# Shaping an antibody against a DjlA domain protein

The target is a co-chaperone DjlA N-terminal domain-containing protein from Planctomycetota, or possibly one domain of it.

Target sequence: MADFPEPADERGDSAESCSDVPDGAAVFPLIPDELGIHPLLLAVIHAVVFFDGSDVEVINDAAANEALNYFATYLQRLRGPDLMRIREDMDCLIAFGKQEGWPKEEMQFLQGFLKEFGVGQGKVQQDVL

Starting antibody Fv: VH: EVQLVQSGRGLVRPGGSLRLSCAASGFTFSEYAMSWVRQGPGMGLEWVSTIRDKGEKTYYVDSVKGRFTISRDNSKDTLFLHMTSLRAEDTAVYYCAKGDKRFNQPGYIGSWGQGTLVTVSS VL: DIVMTQSPSTLSASVGDRVTITCRASQSIGRNLAWYQQKPGKAPKLLMYKASFLETGVPSRFSGSGSGTEFTLTISSLQTDDFATYYCQKEKSYPLTFGPGTKVEIK

This is the structural model for those sequences.
Amino acid sequence: MADFPEPADERGDSAESCSDVPDGAAVFPLIPDELGIHPLLLAVIHAVVFFDGSDVEVINDAAANEALNYFATYLQRLRGPDLMRIREDMDCLIAFGKQEGWPKEEMQFLQGFLKEFGVGQGKVQQDVL
Amino acid sequence: EVQLVQSGRGLVRPGGSLRLSCAASGFTFSEYAMSWVRQGPGMGLEWVSTIRDKGEKTYYVDSVKGRFTISRDNSKDTLFLHMTSLRAEDTAVYYCAKGDKRFNQPGYIGSWGQGTLVTVSS
Amino acid sequence: DIVMTQSPSTLSASVGDRVTITCRASQSIGRNLAWYQQKPGKAPKLLMYKASFLETGVPSRFSGSGSGTEFTLTISSLQTDDFATYYCQKEKSYPLTFGPGTKVEIK
Repeated sequence: MADFPEPADERGDSAESCSDVPDGAAVFPLIPDELGIHPLLLAVIHAVVFFDGSDVEVINDAAANEALNYFATYLQRLRGPDLMRIREDMDCLIAFGKQEGWPKEEMQFLQGFLKEFGVGQGKVQQDVL
Repeated sequence: EVQLVQSGRGLVRPGGSLRLSCAASGFTFSEYAMSWVRQGPGMGLEWVSTIRDKGEKTYYVDSVKGRFTISRDNSKDTLFLHMTSLRAEDTAVYYCAKGDKRFNQPGYIGSWGQGTLVTVSS
Repeated sequence: DIVMTQSPSTLSASVGDRVTITCRASQSIGRNLAWYQQKPGKAPKLLMYKASFLETGVPSRFSGSGSGTEFTLTISSLQTDDFATYYCQKEKSYPLTFGPGTKVEIK
């Protein structure tokens, strides 16, 4: 009979837990509920970090790249109020990471996230003379 | 400021051995993968080896497998490359290099040491 | 193993020119590509990672694009500081192979 750990405390693990995350897996930090960031955005960011950042021994690279292409496809459908909400929530998340002193590489990831996935580009016409 | 200070130059005969070292400062060494990259005279860059942050996994280019050993001492913030059975084609400047800390990406290199010239000749 | 190639091997250009350097992988590598600049006698410097992300402190005249098997590095208006050799590198999966380099020389 296998027991899973009780719900994690504030830090996400117990001190006595064996490795719950395989070596080489990339895991985005748990974000406080008080920030009011859209839970679907957090879920997508967490998944992107896992697929893009994990070693090939954890996630096959070709499969990860294919999954990330699907994420980009669906994220590019954001428009109107939904897009504005996501931009606001990303700004909030970036501000939180800065306050927490997150490493440069993680801040660069967040700051470039929407652009890398082409979010908001579908409304900008390339018909400028 | 990230600093990677490498051991001095080496001159060795073919078949000989040499150990390079790289002293790290300005970052938490034990949290980063480290690599060696070499460049032969007038040649391009060649990735040689990478070691994970805890030393738990090592990777090598095929041409050095079985001859070179990458290691680290996280208590002294030092990276090593032990080279044996050296050949003329191993002549190069060897760069110590710091990898990315987050997302466990082994791939790109943000900071480089000054290089150590290794010459293998009779 | 995945082979990385670059073209051209050497490029002559003038200050102000738009410069484009191509890197190709023998198999798809997604966006797992970095670009480096190296000046004579110096260690390489990271310019870009994940094909299109600028490293901190790199001028915005540098841009990168591509995915799969074909990638480009573009310098929109070449400056005197940009005469150097440029290398691409496959990221993430081992071996972490470099391309052979593209030397950008003053015309």

The site spans target loops around D23–F28, S54–E57 and D127–L129, along with neighboring helices. Numbering runs sequentially along each chain, not by an antibody scheme. Every structure and every effect on binding here comes from computation, not experiment. The starting antibody cannot be placed on the target with confidence.

## Round 1

What does light Y49->L do in the framework?

Prediction: It ranks lower than the start, which remains the running best.

Leucine removes an aromatic ring and a hydroxyl beside CDR-L2. Neither design has a reliable pose, so contacts cannot explain the drop.

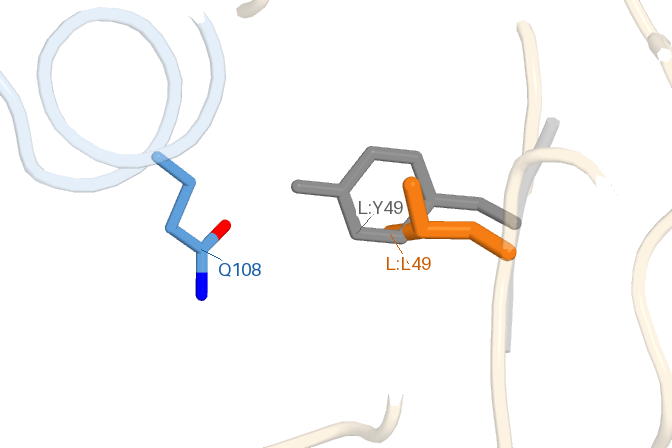
Light Y49->L near target Q108, with the old side chain in gray, the new one in orange and the target in blue. These views use one predicted model apiece and draw its polar contacts as dashes; the text follows the consensus of the predictions, so the two can differ.

## Round 2

How does light I29->M + light F53->N fare, in CDR-L1 and CDR-L2?

Prediction: The ranking is essentially unchanged, and neither change is kept.

One side chain becomes more flexible and the other polar, but the antibody's placement stays too uncertain to interpret.

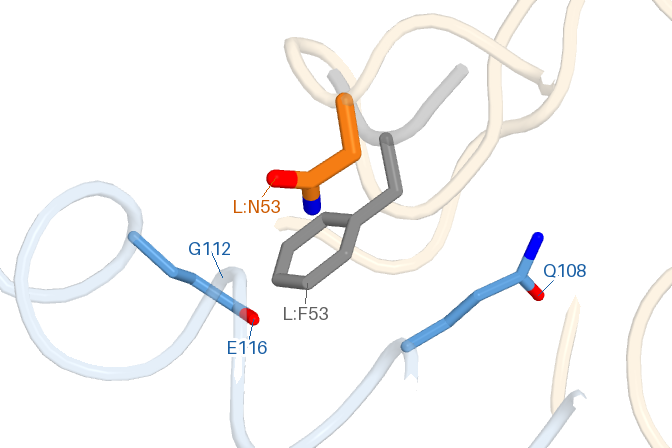
Light F53->N with target Q108, G112 and E116.

## Round 3

What follows from heavy G99->L + heavy N104->S in CDR-H3?

Prediction: The pair is predicted to bind far more tightly and becomes the running best.

A credible pose now emerges. Heavy S104 rests against target G24 and hydrogen bonds to the backbone of target A25. Heavy L99 makes no consistent target contact, though replacing a flexible glycine may help shape the loop. Because the changes come together, neither can take the credit alone.

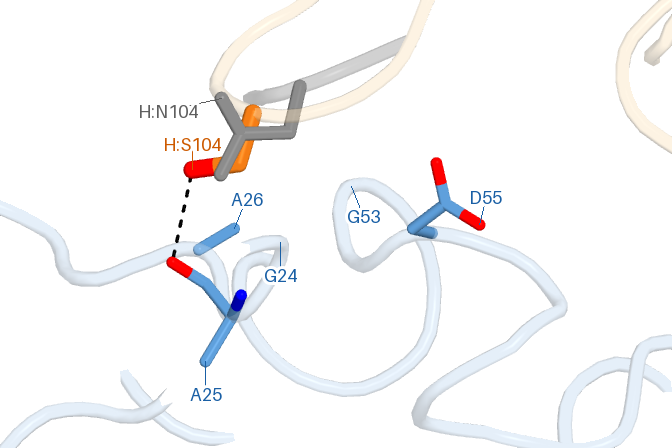
Heavy N104->S with target G24, A25, A26, G53 and D55.

## Round 4

Where does heavy R52->K + heavy S104->N land?

Prediction: It ranks about level with the running best and is set aside.

In CDR-H2, lysine keeps arginine's salt bridge to target D55. Asparagine keeps serine's contacts with target G24 and A25. Heavy F103 also gains packing against target F28, and heavy Q105 a backbone hydrogen bond to target G53, without net benefit. Since asparagine can return, the previous gain probably does not depend on serine.

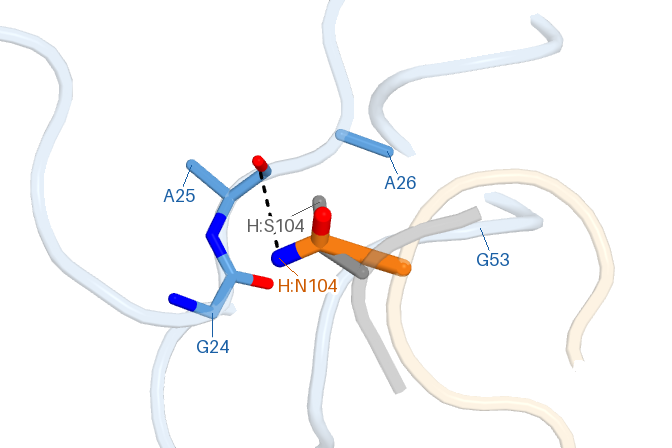
Heavy S104->N with target G24, A25, A26 and G53.

## Round 5

What happens with heavy Q105->A in CDR-H3?

Prediction: Alanine outperforms glutamine in silico and joins the running best.

Glutamine lies against target G53, S54 and D55, whereas alanine forms a backbone-to-backbone hydrogen bond with G53. Heavy F103 gains contact with target E105 and light N32 hydrogen bonds to target D61, while heavy K57 loses its salt bridge to target E57. The same backbone bond brings no net gain in round 4, so the benefit may lie in a smaller side chain letting the loop settle.

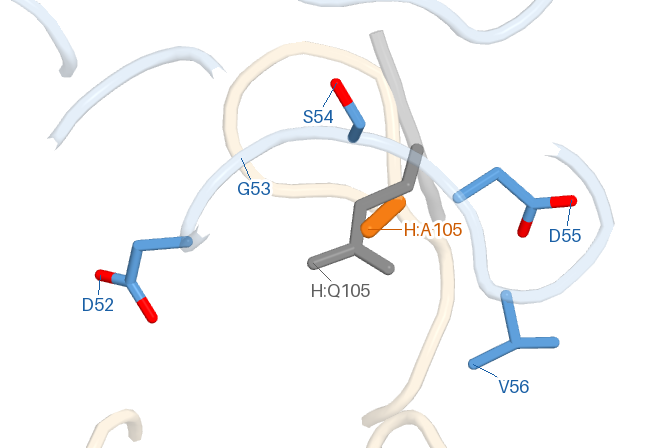
Heavy Q105->A with target D52 through V56.

## Round 6

How does the calculation treat heavy F103->L + heavy S104->Q?

Prediction: It disfavors this CDR-H3 pair, and the running best stands.

Leucine retains phenylalanine's contacts with target A26, V49, G53 and E106 but loses E105 and F109. Glutamine extends to target M1, yet gives up serine's hydrogen bond to the A25 backbone. Either loss could matter, and this round cannot separate them.

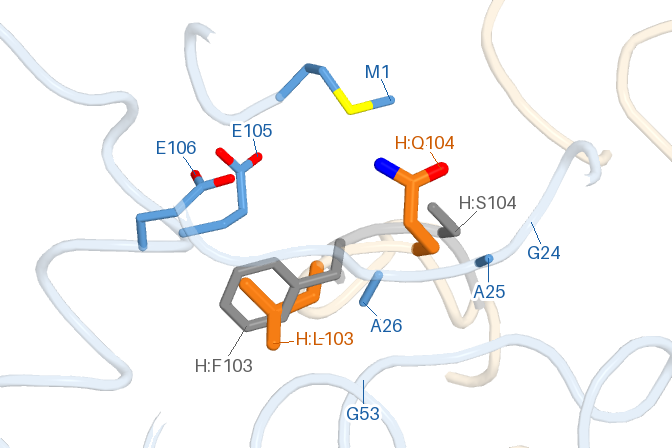
Heavy F103->L + heavy S104->Q with target M1, G24, A25, A26, G53, E105 and E106.

## Round 7

What should we expect of light R31->L + light S93->P?

Prediction: The design is predicted to bind far more weakly and is dropped.

In the running best, light R31 in CDR-L1 forms a salt bridge with target E116, and light S93 in CDR-L3 sits against target D61. The variant has no dependable pose. Losing the charge, constraining the backbone with proline, or both could be responsible.

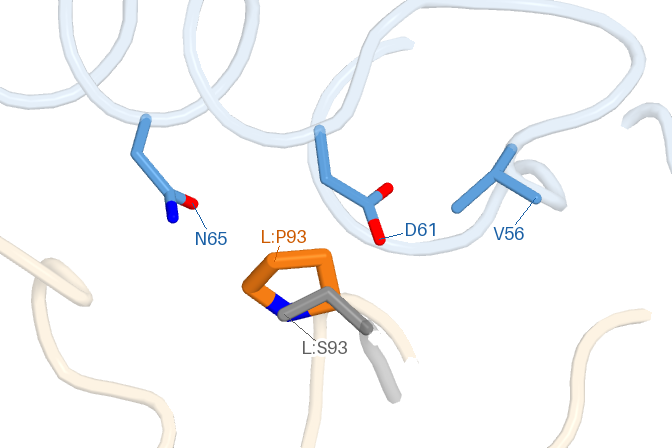
Light S93->P with target V56, D61 and N65.

## Round 8

What comes of light G30->L in CDR-L1?

Prediction: It ranks far lower, so glycine stays.

Glycine only grazes target N65, while leucine presses against N65 and L129. Meanwhile, target D61 loses its hydrogen bond from light N32 and its packing with light K92. The added bulk plausibly displaces the light chain's loops, so a local contact costs others nearby.

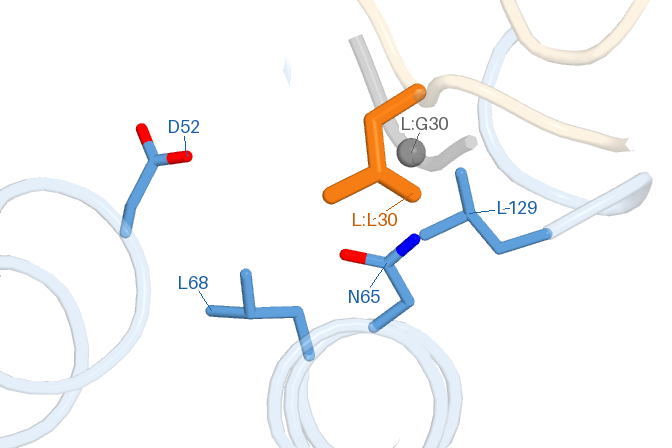
Light G30->L with target D52, N65, L68 and L129.

## Round 9

How does heavy A105->S + heavy P106->M compare in CDR-H3?

Prediction: The pair underperforms in silico and is not carried forward.

Serine preserves the backbone bond to target G53 and adds packing there. Methionine, like proline, only brushes target D55, and heavy K57 regains its salt bridge to target E57. These contacts do not explain the decline, though losing proline's rigidity might.

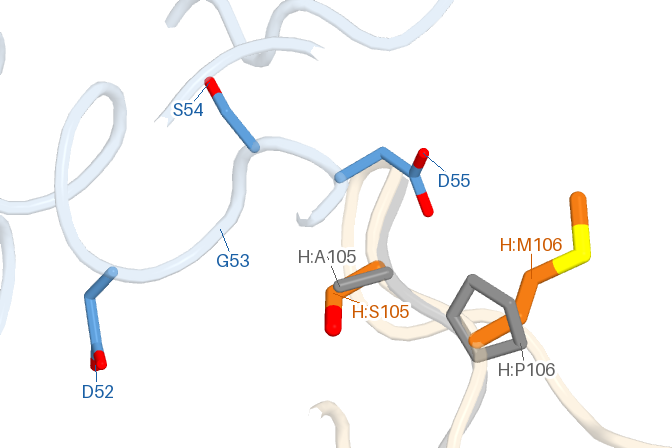
Heavy A105->S + heavy P106->M with target D52, G53, S54 and D55.

## Round 10

What is the effect of heavy R102->F in CDR-H3?

Prediction: The change is predicted to improve binding and enters the running best.

Arginine's salt bridge to target D52 gives way to a ring lying against target D52, G53 and F109. Heavy F103 trades target A26 and E105 for F28, light F53 reaches target F109, and light S52 hydrogen bonds to target E116. An aromatic cluster around target F109 seems to be worth more than the lost charge pair.

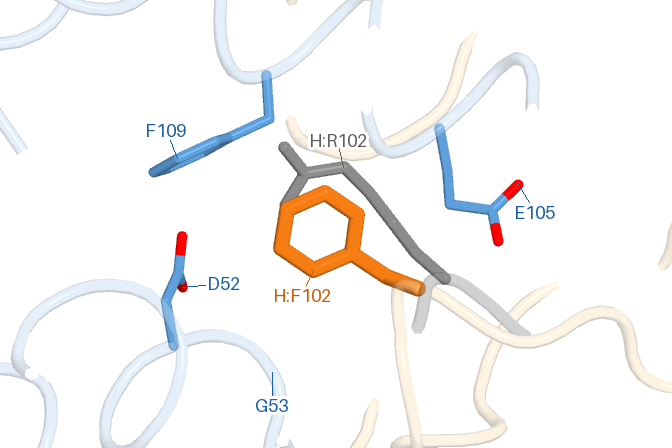
Heavy R102->F with target D52, G53, E105 and F109.

## Round 11

Where does heavy G107->H, further along CDR-H3, rank?

Prediction: It roughly ties with the running best, which keeps its glycine.

Glycine has no lasting target contact, and histidine merely skims target D52. Heavy A105 gains contact with target D55 and light K92 hydrogen bonds to the target S54 backbone, but heavy F103 leaves target F28. These shifts may cancel out.

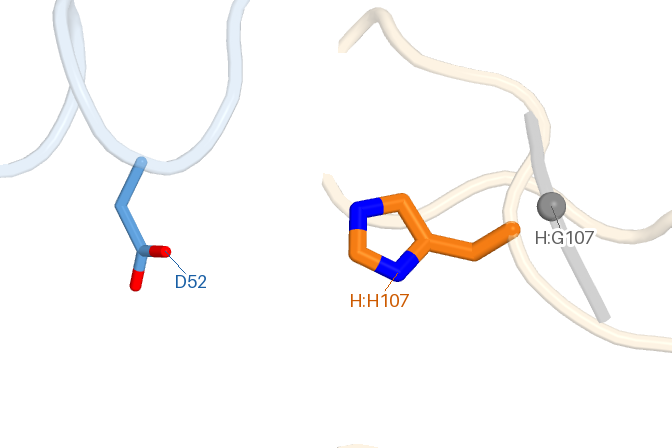
Heavy G107->H with target D52.

## Round 12

What does heavy F103->L do on its own?

Prediction: It is predicted to impair binding, so phenylalanine remains.

Leucine still meets target V49, G53 and E106 but misses the aromatic F28 and F109. A new hydrogen bond from light K92 to the target S54 backbone does not compensate. Contact with target F109 also disappears in round 6, suggesting that the ring's reach matters here.

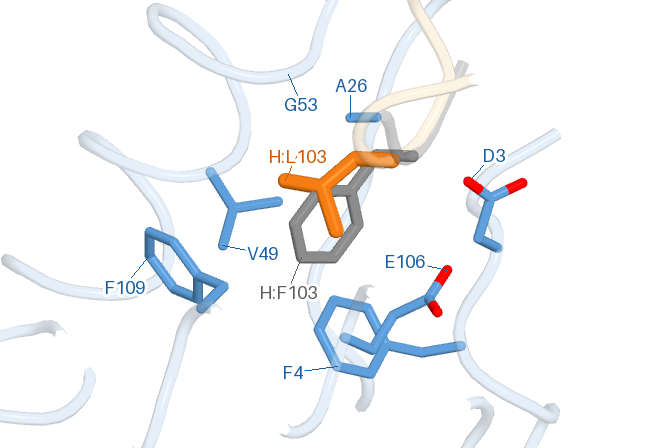
Heavy F103->L with target D3, F4, A26, V49, G53, E106 and F109.

## Round 13

How does heavy F102->I turn out?

Prediction: Isoleucine is disfavored by the calculation and is not adopted.

It touches target E105 in place of D52, G53 and F109. Hydrophobicity alone appears insufficient, perhaps because a short, branched side chain cannot cover the same surface as a flat ring.

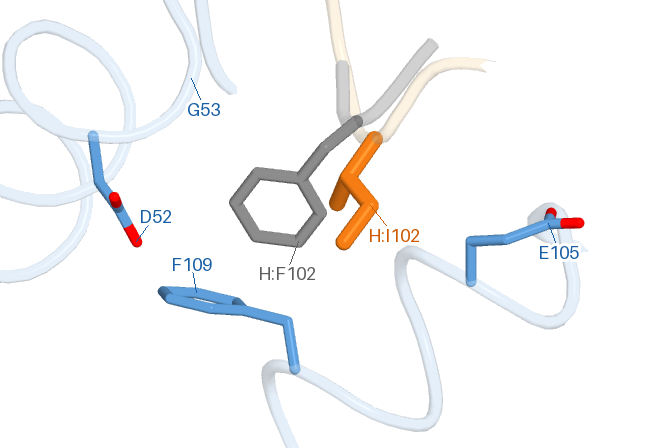
Heavy F102->I with target D52, G53, E105 and F109.

## Round 14

And what of heavy F102->S?

Prediction: Serine ranks lower, leaving the running best intact.

A hydrogen bond to target E105 replaces the ring's packing. Polar contacts appear elsewhere, including a salt bridge from heavy K57 to target E57, but heavy F103 loses target F28 and light E55 loses its salt bridge to target K104. With arginine, isoleucine and serine all trailing phenylalanine, aromatic packing is the likeliest explanation.

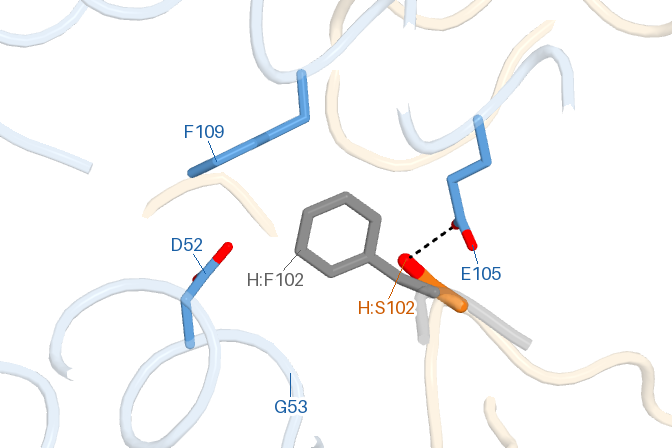
Heavy F102->S with target D52, G53, E105 and F109.

## Round 15

What results from heavy G107->H + light F53->Y?

Prediction: Computed binding is about the same, and neither change is retained.

In CDR-L2, tyrosine lies against target Q108 and F109 just as phenylalanine does, so its hydroxyl seems to add little. Histidine again grazes target D52, the shifts of round 11 recur, and light K92 loses its packing against target D61.

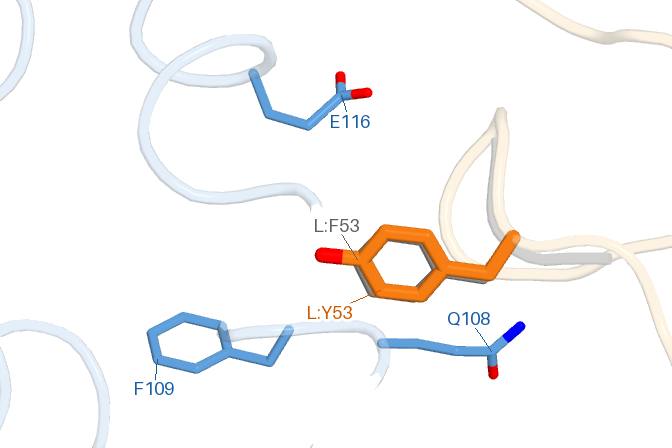
Light F53->Y with target Q108, F109 and E116.

## The overall best

The design from round 10 ranks far higher than the start and has a confidently predicted interface. It carries heavy G99->L + heavy R102->F + heavy N104->S + heavy Q105->A.

Final sequence: VH: EVQLVQSGRGLVRPGGSLRLSCAASGFTFSEYAMSWVRQGPGMGLEWVSTIRDKGEKTYYVDSVKGRFTISRDNSKDTLFLHMTSLRAEDTAVYYCAKLDKFFSAPGYIGSWGQGTLVTVSS VL: DIVMTQSPSTLSASVGDRVTITCRASQSIGRNLAWYQQKPGKAPKLLMYKASFLETGVPSRFSGSGSGTEFTLTISSLQTDDFATYYCQKEKSYPLTFGPGTKVEIK

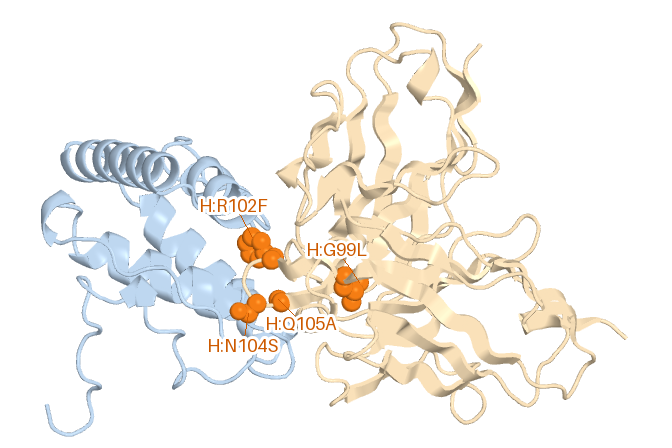
The whole final complex, with the target in pale blue, the antibody in pale orange and the side chains that differ from the start as orange spheres.

## What does this target want?

The predictions favor aromatic rings at heavy 102 and 103, which together cover target F28, V49, G53 and F109, with another ring alongside at light 53. They favor a small alanine at heavy 105, whose backbone pairs with target G53. Heavy 104 appears to accept a compact polar residue, serine or asparagine. Heavy L99 may support the loop indirectly, although it is never tested alone.

Around this core, the modelled interface matches a largely acidic surface with positive charges: heavy R52 meets target D55, heavy K54 meets D23, light R31 meets D52 and E116, light K50 meets D52, and light K92 meets D61. Most of these pairings go untested individually. Light Y49 adds a hydrogen bond to target Q108.

The calculation argues against giving up either heavy-chain ring, or putting leucine at light 30 or 49. It also disfavors light R31->L + light S93->P and heavy A105->S + heavy P106->M, each judged only as a pair. A new contact is not enough to improve predicted binding, especially when neighboring contacts are lost with it.